Scientist: The target is a bacterial NifB/NifX family molybdenum-iron cluster-binding protein.

Target sequence: MTIASTFDKETGDVFQHFGRTETFRIYTVEDGKITDKHDVSAAETGGHAALAPFLKEHGVSALIAGGIGGGARAALSSYGIALYPGVSGNADKAAEALANGTLIYDENATCHHHDGEHSCHHHGEGDGCHHSC

Starting binder: SYREAERRQRRRFLRLFREEAYRILERYRRGEISRRELVEQLMYSFDEWAEVMAVFGLLSPRARRRLRRIVEDVLREA

Backbone model:
Amino acid sequence: MTIASTFDKETGDVFQHFGRTETFRIYTVEDGKITDKHDVSAAETGGHAALAPFLKEHGVSALIAGGIGGGARAALSSYGIALYPGVSGNADKAAEALANGTLIYDENATCHHHDGEHSCHHHGEGDGCHHSC
Amino acid sequence: SYREAERRQRRRFLRLFREEAYRILERYRRGEISRRELVEQLMYSFDEWAEVMAVFGLLSPRARRRLRRIVEDVLREA
């Protein structure tokens, strides 16, 4: 089985904005364990809607993501790619959790943003940002 | 046929966009977002769906007009 995560090269975390993703980390899973990983660049795809067919071309059957829009969800579904949205933190740990069936994700994570700044603009309420794609 | 499958996929994407657009309208009606935010979220959603449909080869001038009609209907009902 082949899993992908959106990937922030600077932090090693799941990248929080699917449509702006420039790097995916691709994991091979055998018997519930990660047996290989490598990065692929998506920087030349033109972003958002082209990412789903890109993932399909790389044999991806499941995607770990943060925020993601309805159009991108529909595109992934049409390629038969299982989506695990609303994930944050270390990408390798998230992939391991998905492989062993323990990943915490938010099926209802949505996006209605232009960038993270707009989505994360809040006025002194709570520490977390909940308005990103 | 390939053409029939294409028409079915186009109808599915248009239906999904319509459903999303009306969910945004409901958030506005509940007072969760302003009218400005309603317009912004609708246009962002419209642009994303147009790009997705283009990648799938489903975005004709007629399909684009139907996407616009959905936005216009939502704004009229707001």

Colleague: All the structures and outcomes here come from a computational model and remain unverified by experiment.

Scientist: The binder's Phe56, on its second helix, rests against the target's Ala75, Ser78 and Tyr79. What does Phe56→Leu do?

Colleague: The calculation favors it, so this variant becomes the reference, our best design so far. Leucine keeps Ala75 and Tyr79 but leaves Ser78. The binder shifts, its Arg12 forming a hydrogen bond with the target's Ser77 and its Phe13 reaching Ala75. A smaller hydrophobic side chain may let both helices settle more comfortably.

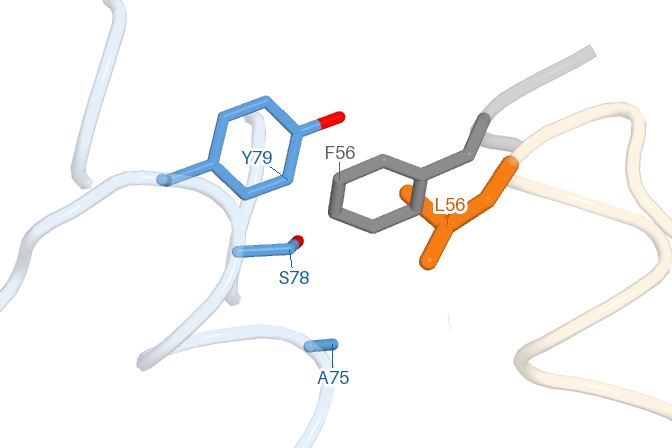
Phe56→Leu beside the target's Ala75, Ser78 and Tyr79, with the old side chain gray, the new one orange and target residues blue. Throughout, dashed lines are the polar contacts of just the one model drawn; the text counts only contacts that most of the models share.

Scientist: One turn back, the binder's Val52 touches the target's Ala49 and Gly71. What about Val52→Ala?

Colleague: The calculation is indifferent, so valine stays. Alanine retains only Gly71 and the binder moves, trading contacts: its Arg12 loses the bond to the target's Ser77, for instance, while its Gln9 gains one to Ser78. The changes may simply cancel.

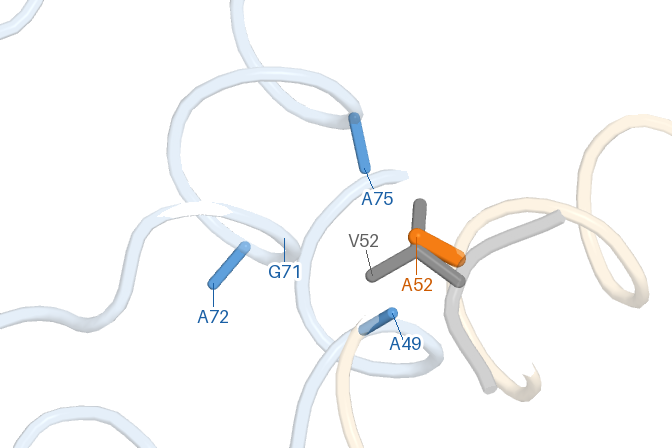
Val52→Ala with the target's Ala49, Gly71, Ala72 and Ala75.

Scientist: And Val52→Gln, starting from those same valine contacts?

Colleague: That is favored and becomes the reference. With some repositioning of the binder, glutamine holds the target's Ala49 and Gly71 and adds Ala72. Its length probably lets it cover more of this patch of small residues.

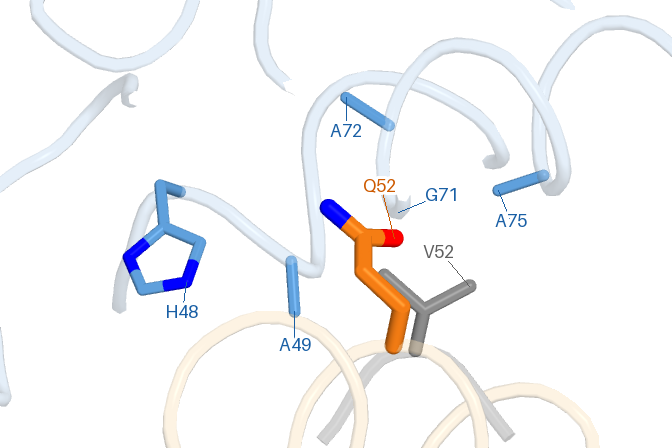
Val52→Gln among the target's His48, Ala49, Gly71, Ala72 and Ala75.

Scientist: On the binder's first helix, Leu16 only grazes the target's Ala74. How does Leu16→Pro fare?

Colleague: It is disfavored. Proline makes no lasting contact, and the binder shifts. Lacking a backbone NH, proline tends to kink helices, which likely matters more than the faint contact lost.

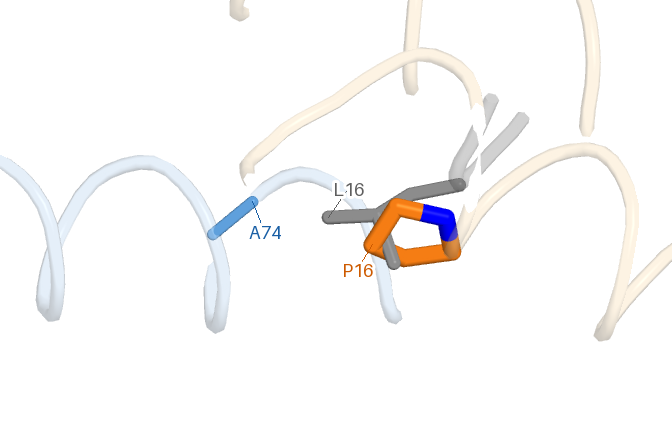
Leu16→Pro near the target's Ala74.

Scientist: Take Phe13→Gln, Glu20→Ile and Glu48→Met together. The binder's Phe13 lies against the target's Ala74 and Ala75, Glu20 brushes Gly70, and Glu48 sits on Gly71 and hydrogen-bonds to the backbone of Gly71 and Ala72.

Colleague: The calculation strongly disfavors the trio and cannot place the binder reliably. An aromatic contact and the backbone bonding are given up at once, so no single mutation can be blamed.

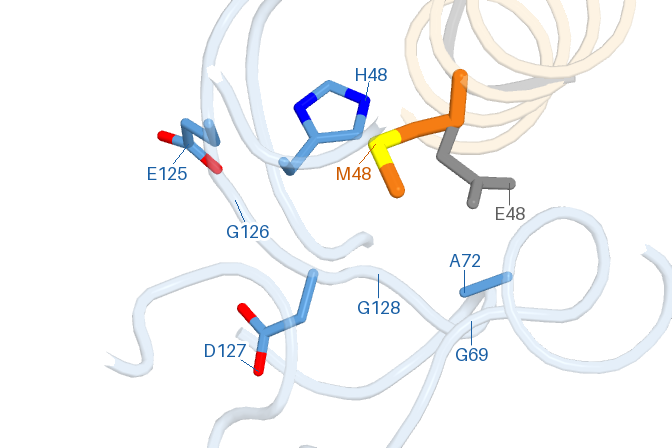
Glu48→Met, with the variant overlaid on the earlier pose, near the target's His48, Gly69 and Ala72.

Scientist: The binder's Tyr44, on the second helix, has no consistent partner on the target. What happens with Tyr44→Leu?

Colleague: It makes no real difference, and tyrosine stays. Leucine meets His130 in the target's histidine-rich tail, but that stretch may be too flexible to offer much.

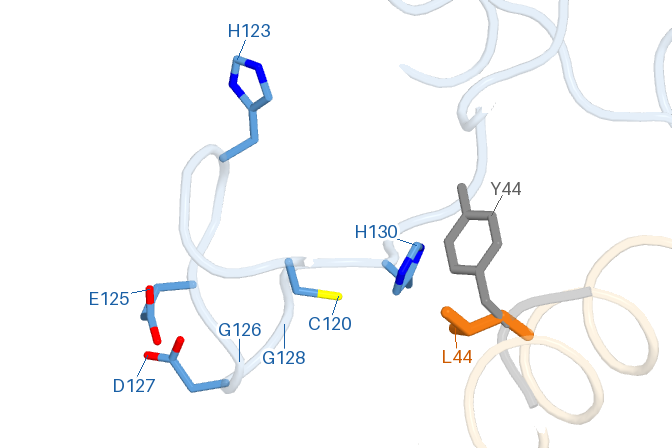
Tyr44→Leu near the target's Cys120, His123 and His130.

Scientist: What about Glu48→Arg alone, replacing the binder side chain that bonds to the target's Gly71 and Ala72 backbone?

Colleague: Heavily disfavored, with no dependable placement. Those target residues lie at the start of a helix, where exposed NH groups and a partial positive charge welcome a carboxylate. Glutamate probably caps that helix, a job unsuited to a positive hydrogen-bond donor like arginine.

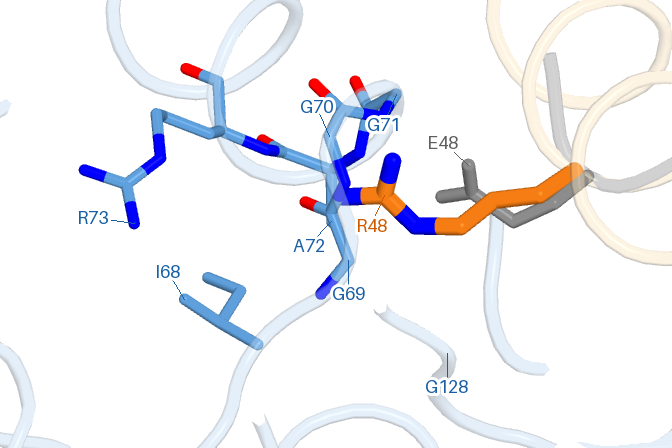
Glu48→Arg, overlaid on the earlier pose, by the target's Gly69, Gly70, Gly71 and Ala72.

Scientist: The binder's Arg12, on the first helix, hydrogen-bonds to the target's Ser77. How does the charge reversal Arg12→Glu do?

Colleague: It comes out level, so we keep arginine. Glutamate finds no stable partner, but the binder shifts and its Tyr44 meets the target's Ser132, bonding to the backbone. Either that compensates or the Ser77 bond is worth little.

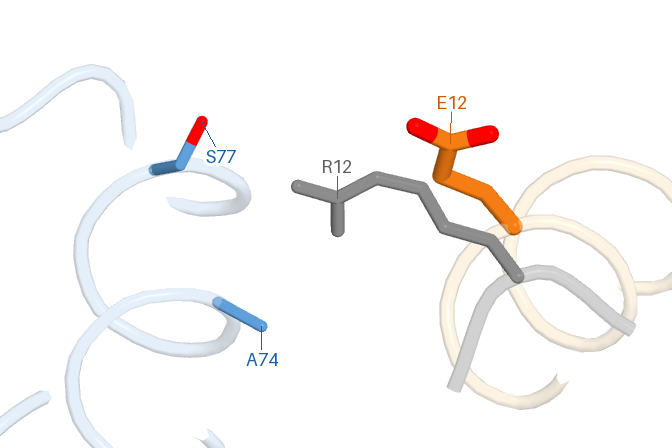
Arg12→Glu beside the target's Ala74 and Ser77.

Scientist: And if Arg12→Leu replaces that Ser77 partner with something nonpolar?

Colleague: Again neither favored nor disfavored, and the reference stands. The binder moves, and leucine has no persistent contact. Since positive, negative and nonpolar side chains do about equally well, the bond looks dispensable.

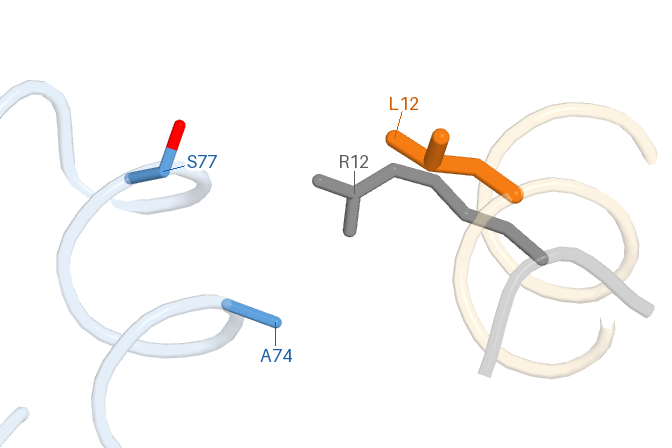
Arg12→Leu beside the target's Ala74 and Ser77.

Scientist: Further along that helix, the binder's Glu20 just skims the target's Gly70. What of Glu20→Phe?

Colleague: The calculation comes down hard against it, leaving the binder's position uncertain. So faint a contact doesn't explain that. The ring's bulk or the missing charge could be responsible.

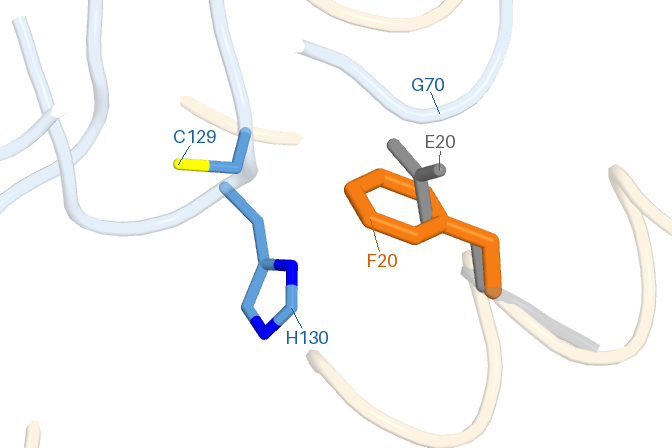
Glu20→Phe, overlaid on the earlier pose, near the target's Gly70, Cys129 and His130.

Scientist: Suppose Glu48→Phe puts a ring where the binder's glutamate bonds to the target's Gly71 and Ala72.

Colleague: That is sharply disfavored, and no trustworthy arrangement emerges. Phenylalanine has no oxygen to offer the backbone NH groups, so it presumably cannot cap the helix.

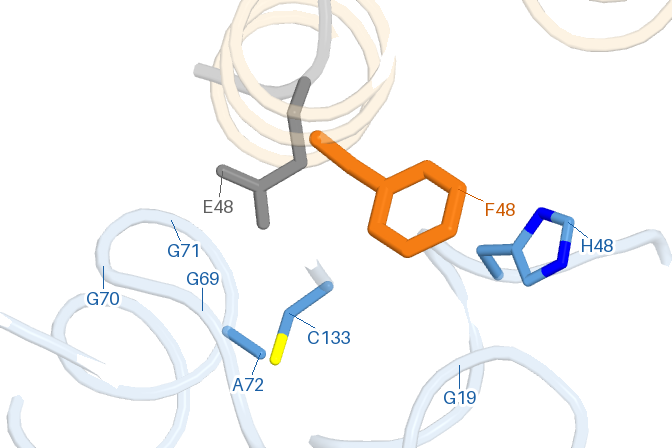
Glu48→Phe with the target's His48, Gly69, Gly70, Gly71 and Ala72.

Scientist: Back at the binder's light touch on the target's Gly70, how about Glu20→Met?

Colleague: It too is strongly disfavored, without a reliable docking position. Methionine is flexible and near glutamate in size, so bulk alone is an unlikely cause. Every replacement here has been hydrophobic, suggesting that charge or polarity matters, though the contacts don't reveal why.

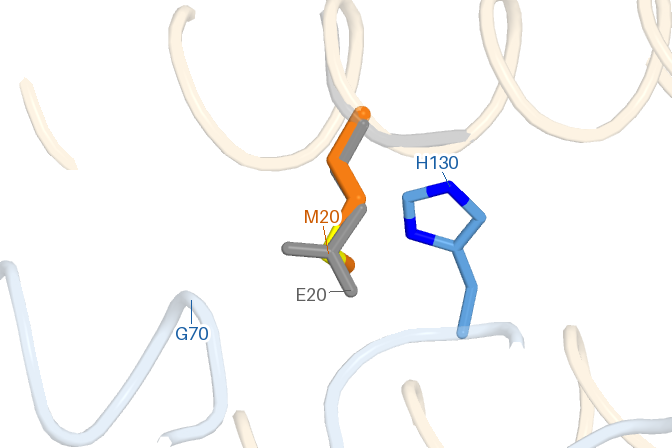
Glu20→Met, overlaid on the earlier pose, near the target's Gly70 and His130.

Scientist: Glu48→Asp shortens the binder's link to the target's Gly71 and Ala72 backbone by one carbon, keeping the charge. What then?

Colleague: The calculation disfavors it by a wide margin. Aspartate still bonds to the Gly71 backbone and picks up the target's His48, but loses the Ala72 bond and the packing against Gly71. Charge alone seems insufficient without glutamate's reach.

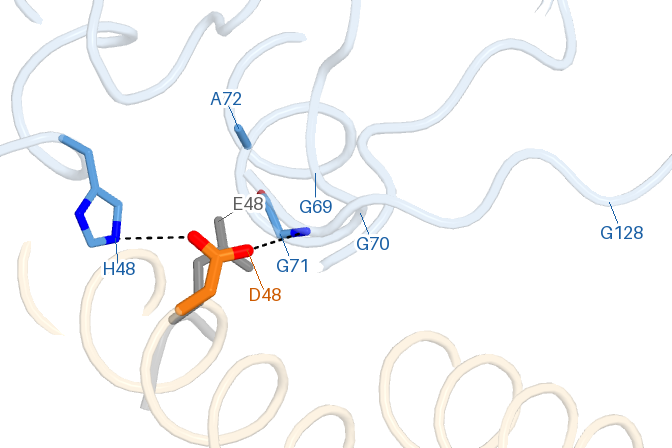
Glu48→Asp with the target's His48, Gly71 and Ala72.

Scientist: Consider Arg12→Glu, Leu16→Lys and Glu40→Gln together. The binder's Arg12 bonds to the target's Ser77, Leu16 grazes Ala74, and Glu40, on the second helix, has no regular contact.

Colleague: The result is essentially a tie, and none is kept. The binder's Glu12 and Gln40 have no firm partners, while Lys16 brushes the target's Ala74 and Ser77. These positions look peripheral. Lysine suits a helix, which fits the idea that proline's trouble at 16 lies in the backbone.

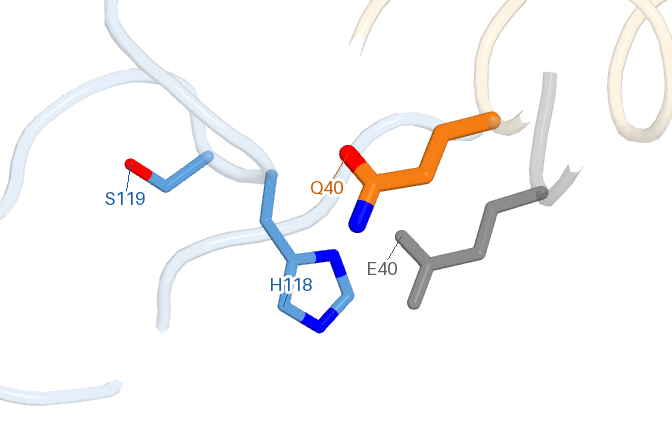
Glu40→Gln near the target's His118 and Ser119.

Scientist: What about combining Gln9→Leu, Tyr44→Leu and Leu56→Met? The binder's Gln9 hardly reaches the target's Ser78, Tyr44 has no settled partner, and Leu56 touches Ala75 and Tyr79.

Colleague: This set is favored, and all three enter the reference. The binder's Leu9 now rests on the target's Ser78, Leu44 on His113, and Met56 on Ala75 without Tyr79. Its Gln52 exchanges Ala72 for Ala75 and hydrogen-bonds to the Ala49 backbone. Better packing overall is a plausible reason, but no one mutation can take credit, and Tyr44→Leu alone was neutral.

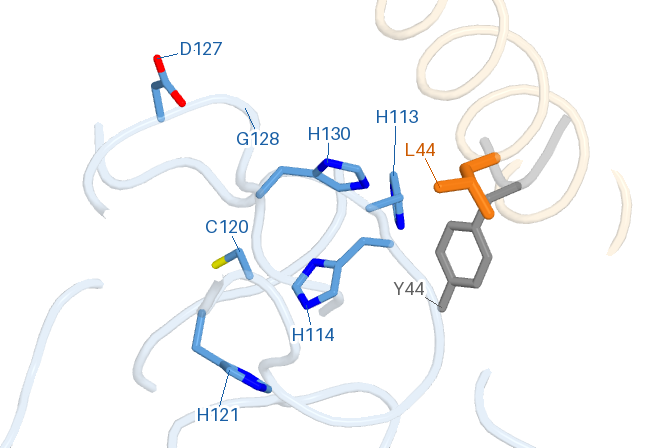
Tyr44→Leu near the target's His113, His114 and His130.

Scientist: So the binder's Gln52 bonds to the target's Ala49 backbone and lies against Ala49, Gly71 and Ala75. How does Gln52→Asp fare?

Colleague: It is severely disfavored, and the model loses confidence in where the binder sits. Short side chains like alanine and valine were tolerated, so the likelier problem is burying a charge against nonpolar residues, close to the binder's own Glu48. Aspartate also lacks glutamine's hydrogen-bond donor.

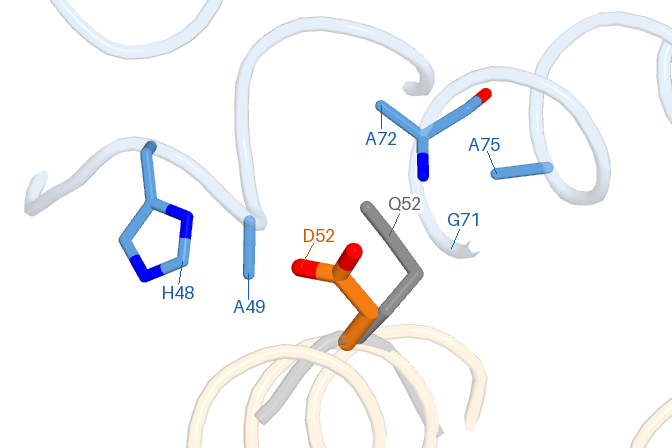
Gln52→Asp, overlaid on the earlier pose, among the target's Ala49, Gly71, Ala72 and Ala75.

Scientist: The binder's Glu48 now touches the target's His48, Gly69 and Gly71, still bonding to the Gly71 and Ala72 backbone. What does Glu48→Gln do, with the same length but no charge?

Colleague: The calculation disfavors it, though not drastically. Glutamine stays against His48 but leaves the helix end, touching the target's Ser132 and bonding to the His131 backbone. The binder's Met56 also picks up Tyr79. Together with aspartate, this suggests the cap needs both length and negative charge.

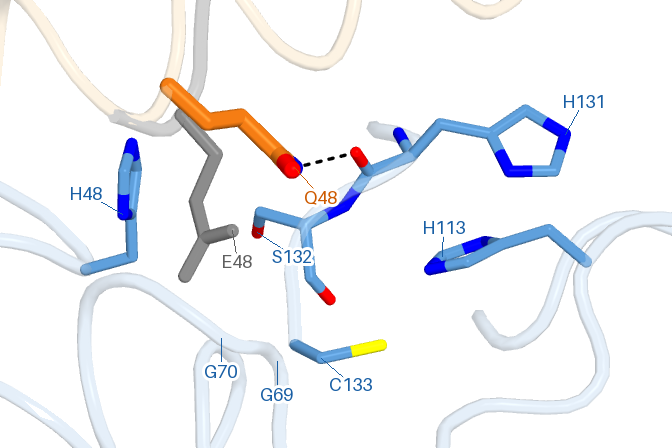
Glu48→Gln with the target's His48, Gly69, His131 and Ser132.

Scientist: The binder's Arg27, late in the first helix, makes no sustained contact. And Arg27→Gln?

Colleague: The calculation shows no preference, so arginine remains. Glutamine doesn't engage the target either, and the position probably lies outside the interface.

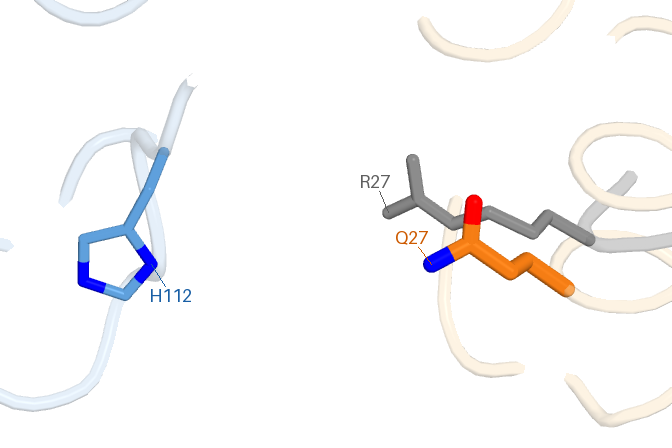
Arg27→Gln with the target's His112.

Scientist: The binder's Trp49, on the second helix, covers the target's Gly70, Gly71 and Ala74. How about Trp49→Tyr?

Colleague: That is strongly disfavored. Tyrosine keeps both glycines but loses Ala74, and the binder shifts, bringing its Met56 onto the target's Tyr79. Glycines leave the backbone exposed as a flat surface, and tryptophan's double ring likely spans it in a way a single ring cannot.

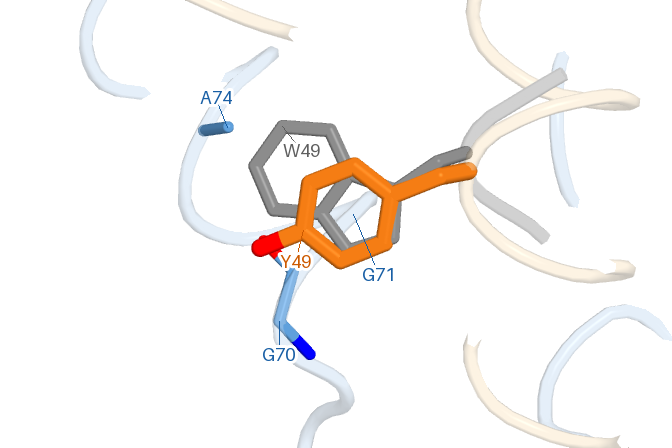
Trp49→Tyr over the target's Gly70, Gly71 and Ala74.

Scientist: Which design comes out best overall?

Colleague: The one carrying Gln9→Leu, Tyr44→Leu, Val52→Gln and Phe56→Met, the last by way of leucine. The calculation greatly favors it over the start, and its predicted interface is confident.

Final binder: SYREAERRLRRRFLRLFREEAYRILERYRRGEISRRELVEQLMLSFDEWAEQMAVMGLLSPRARRRLRRIVEDVLREA

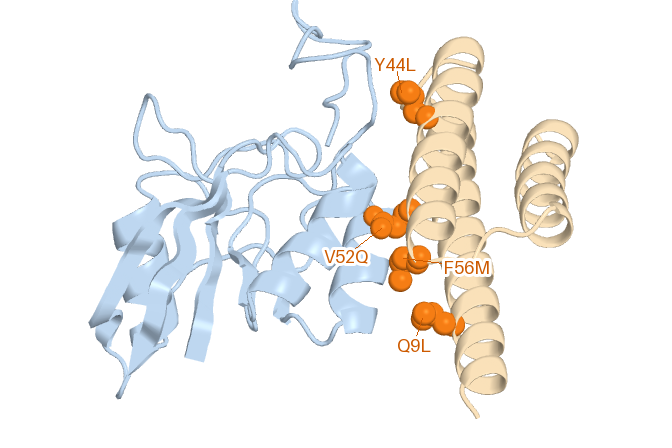
The final complex, with the target pale blue, the binder pale orange and side chains that differ from the start as orange spheres.

Scientist: What does this target want from a binder?

Colleague: The predictions favor close coverage of the target's glycine- and alanine-rich helix from Gly70 to Tyr79, plus the neighboring His48 and Ala49. On the binder, that means glutamate at 48 to cap the helix, tryptophan at 49 across the glycines, and neutral, long-reaching glutamine at 52. Position 56 does better with leucine than phenylalanine, and methionine serves in the best combination. Around that core, the binder's Phe13 meets the target's Ala74 and Ala75, Glu51 bonds to His48, Val55 touches Ala49, Leu9 meets Ser78 and Leu44 meets His113, though none is individually shown to be necessary.

Binder positions 12 and 27, and probably 40, appear forgiving. The predictions argue against replacing Glu48 even with close relatives, shrinking Trp49, or putting aspartate at 52 or proline at 16. They also disfavor hydrophobic substitutes for Glu20, however little it seems to touch.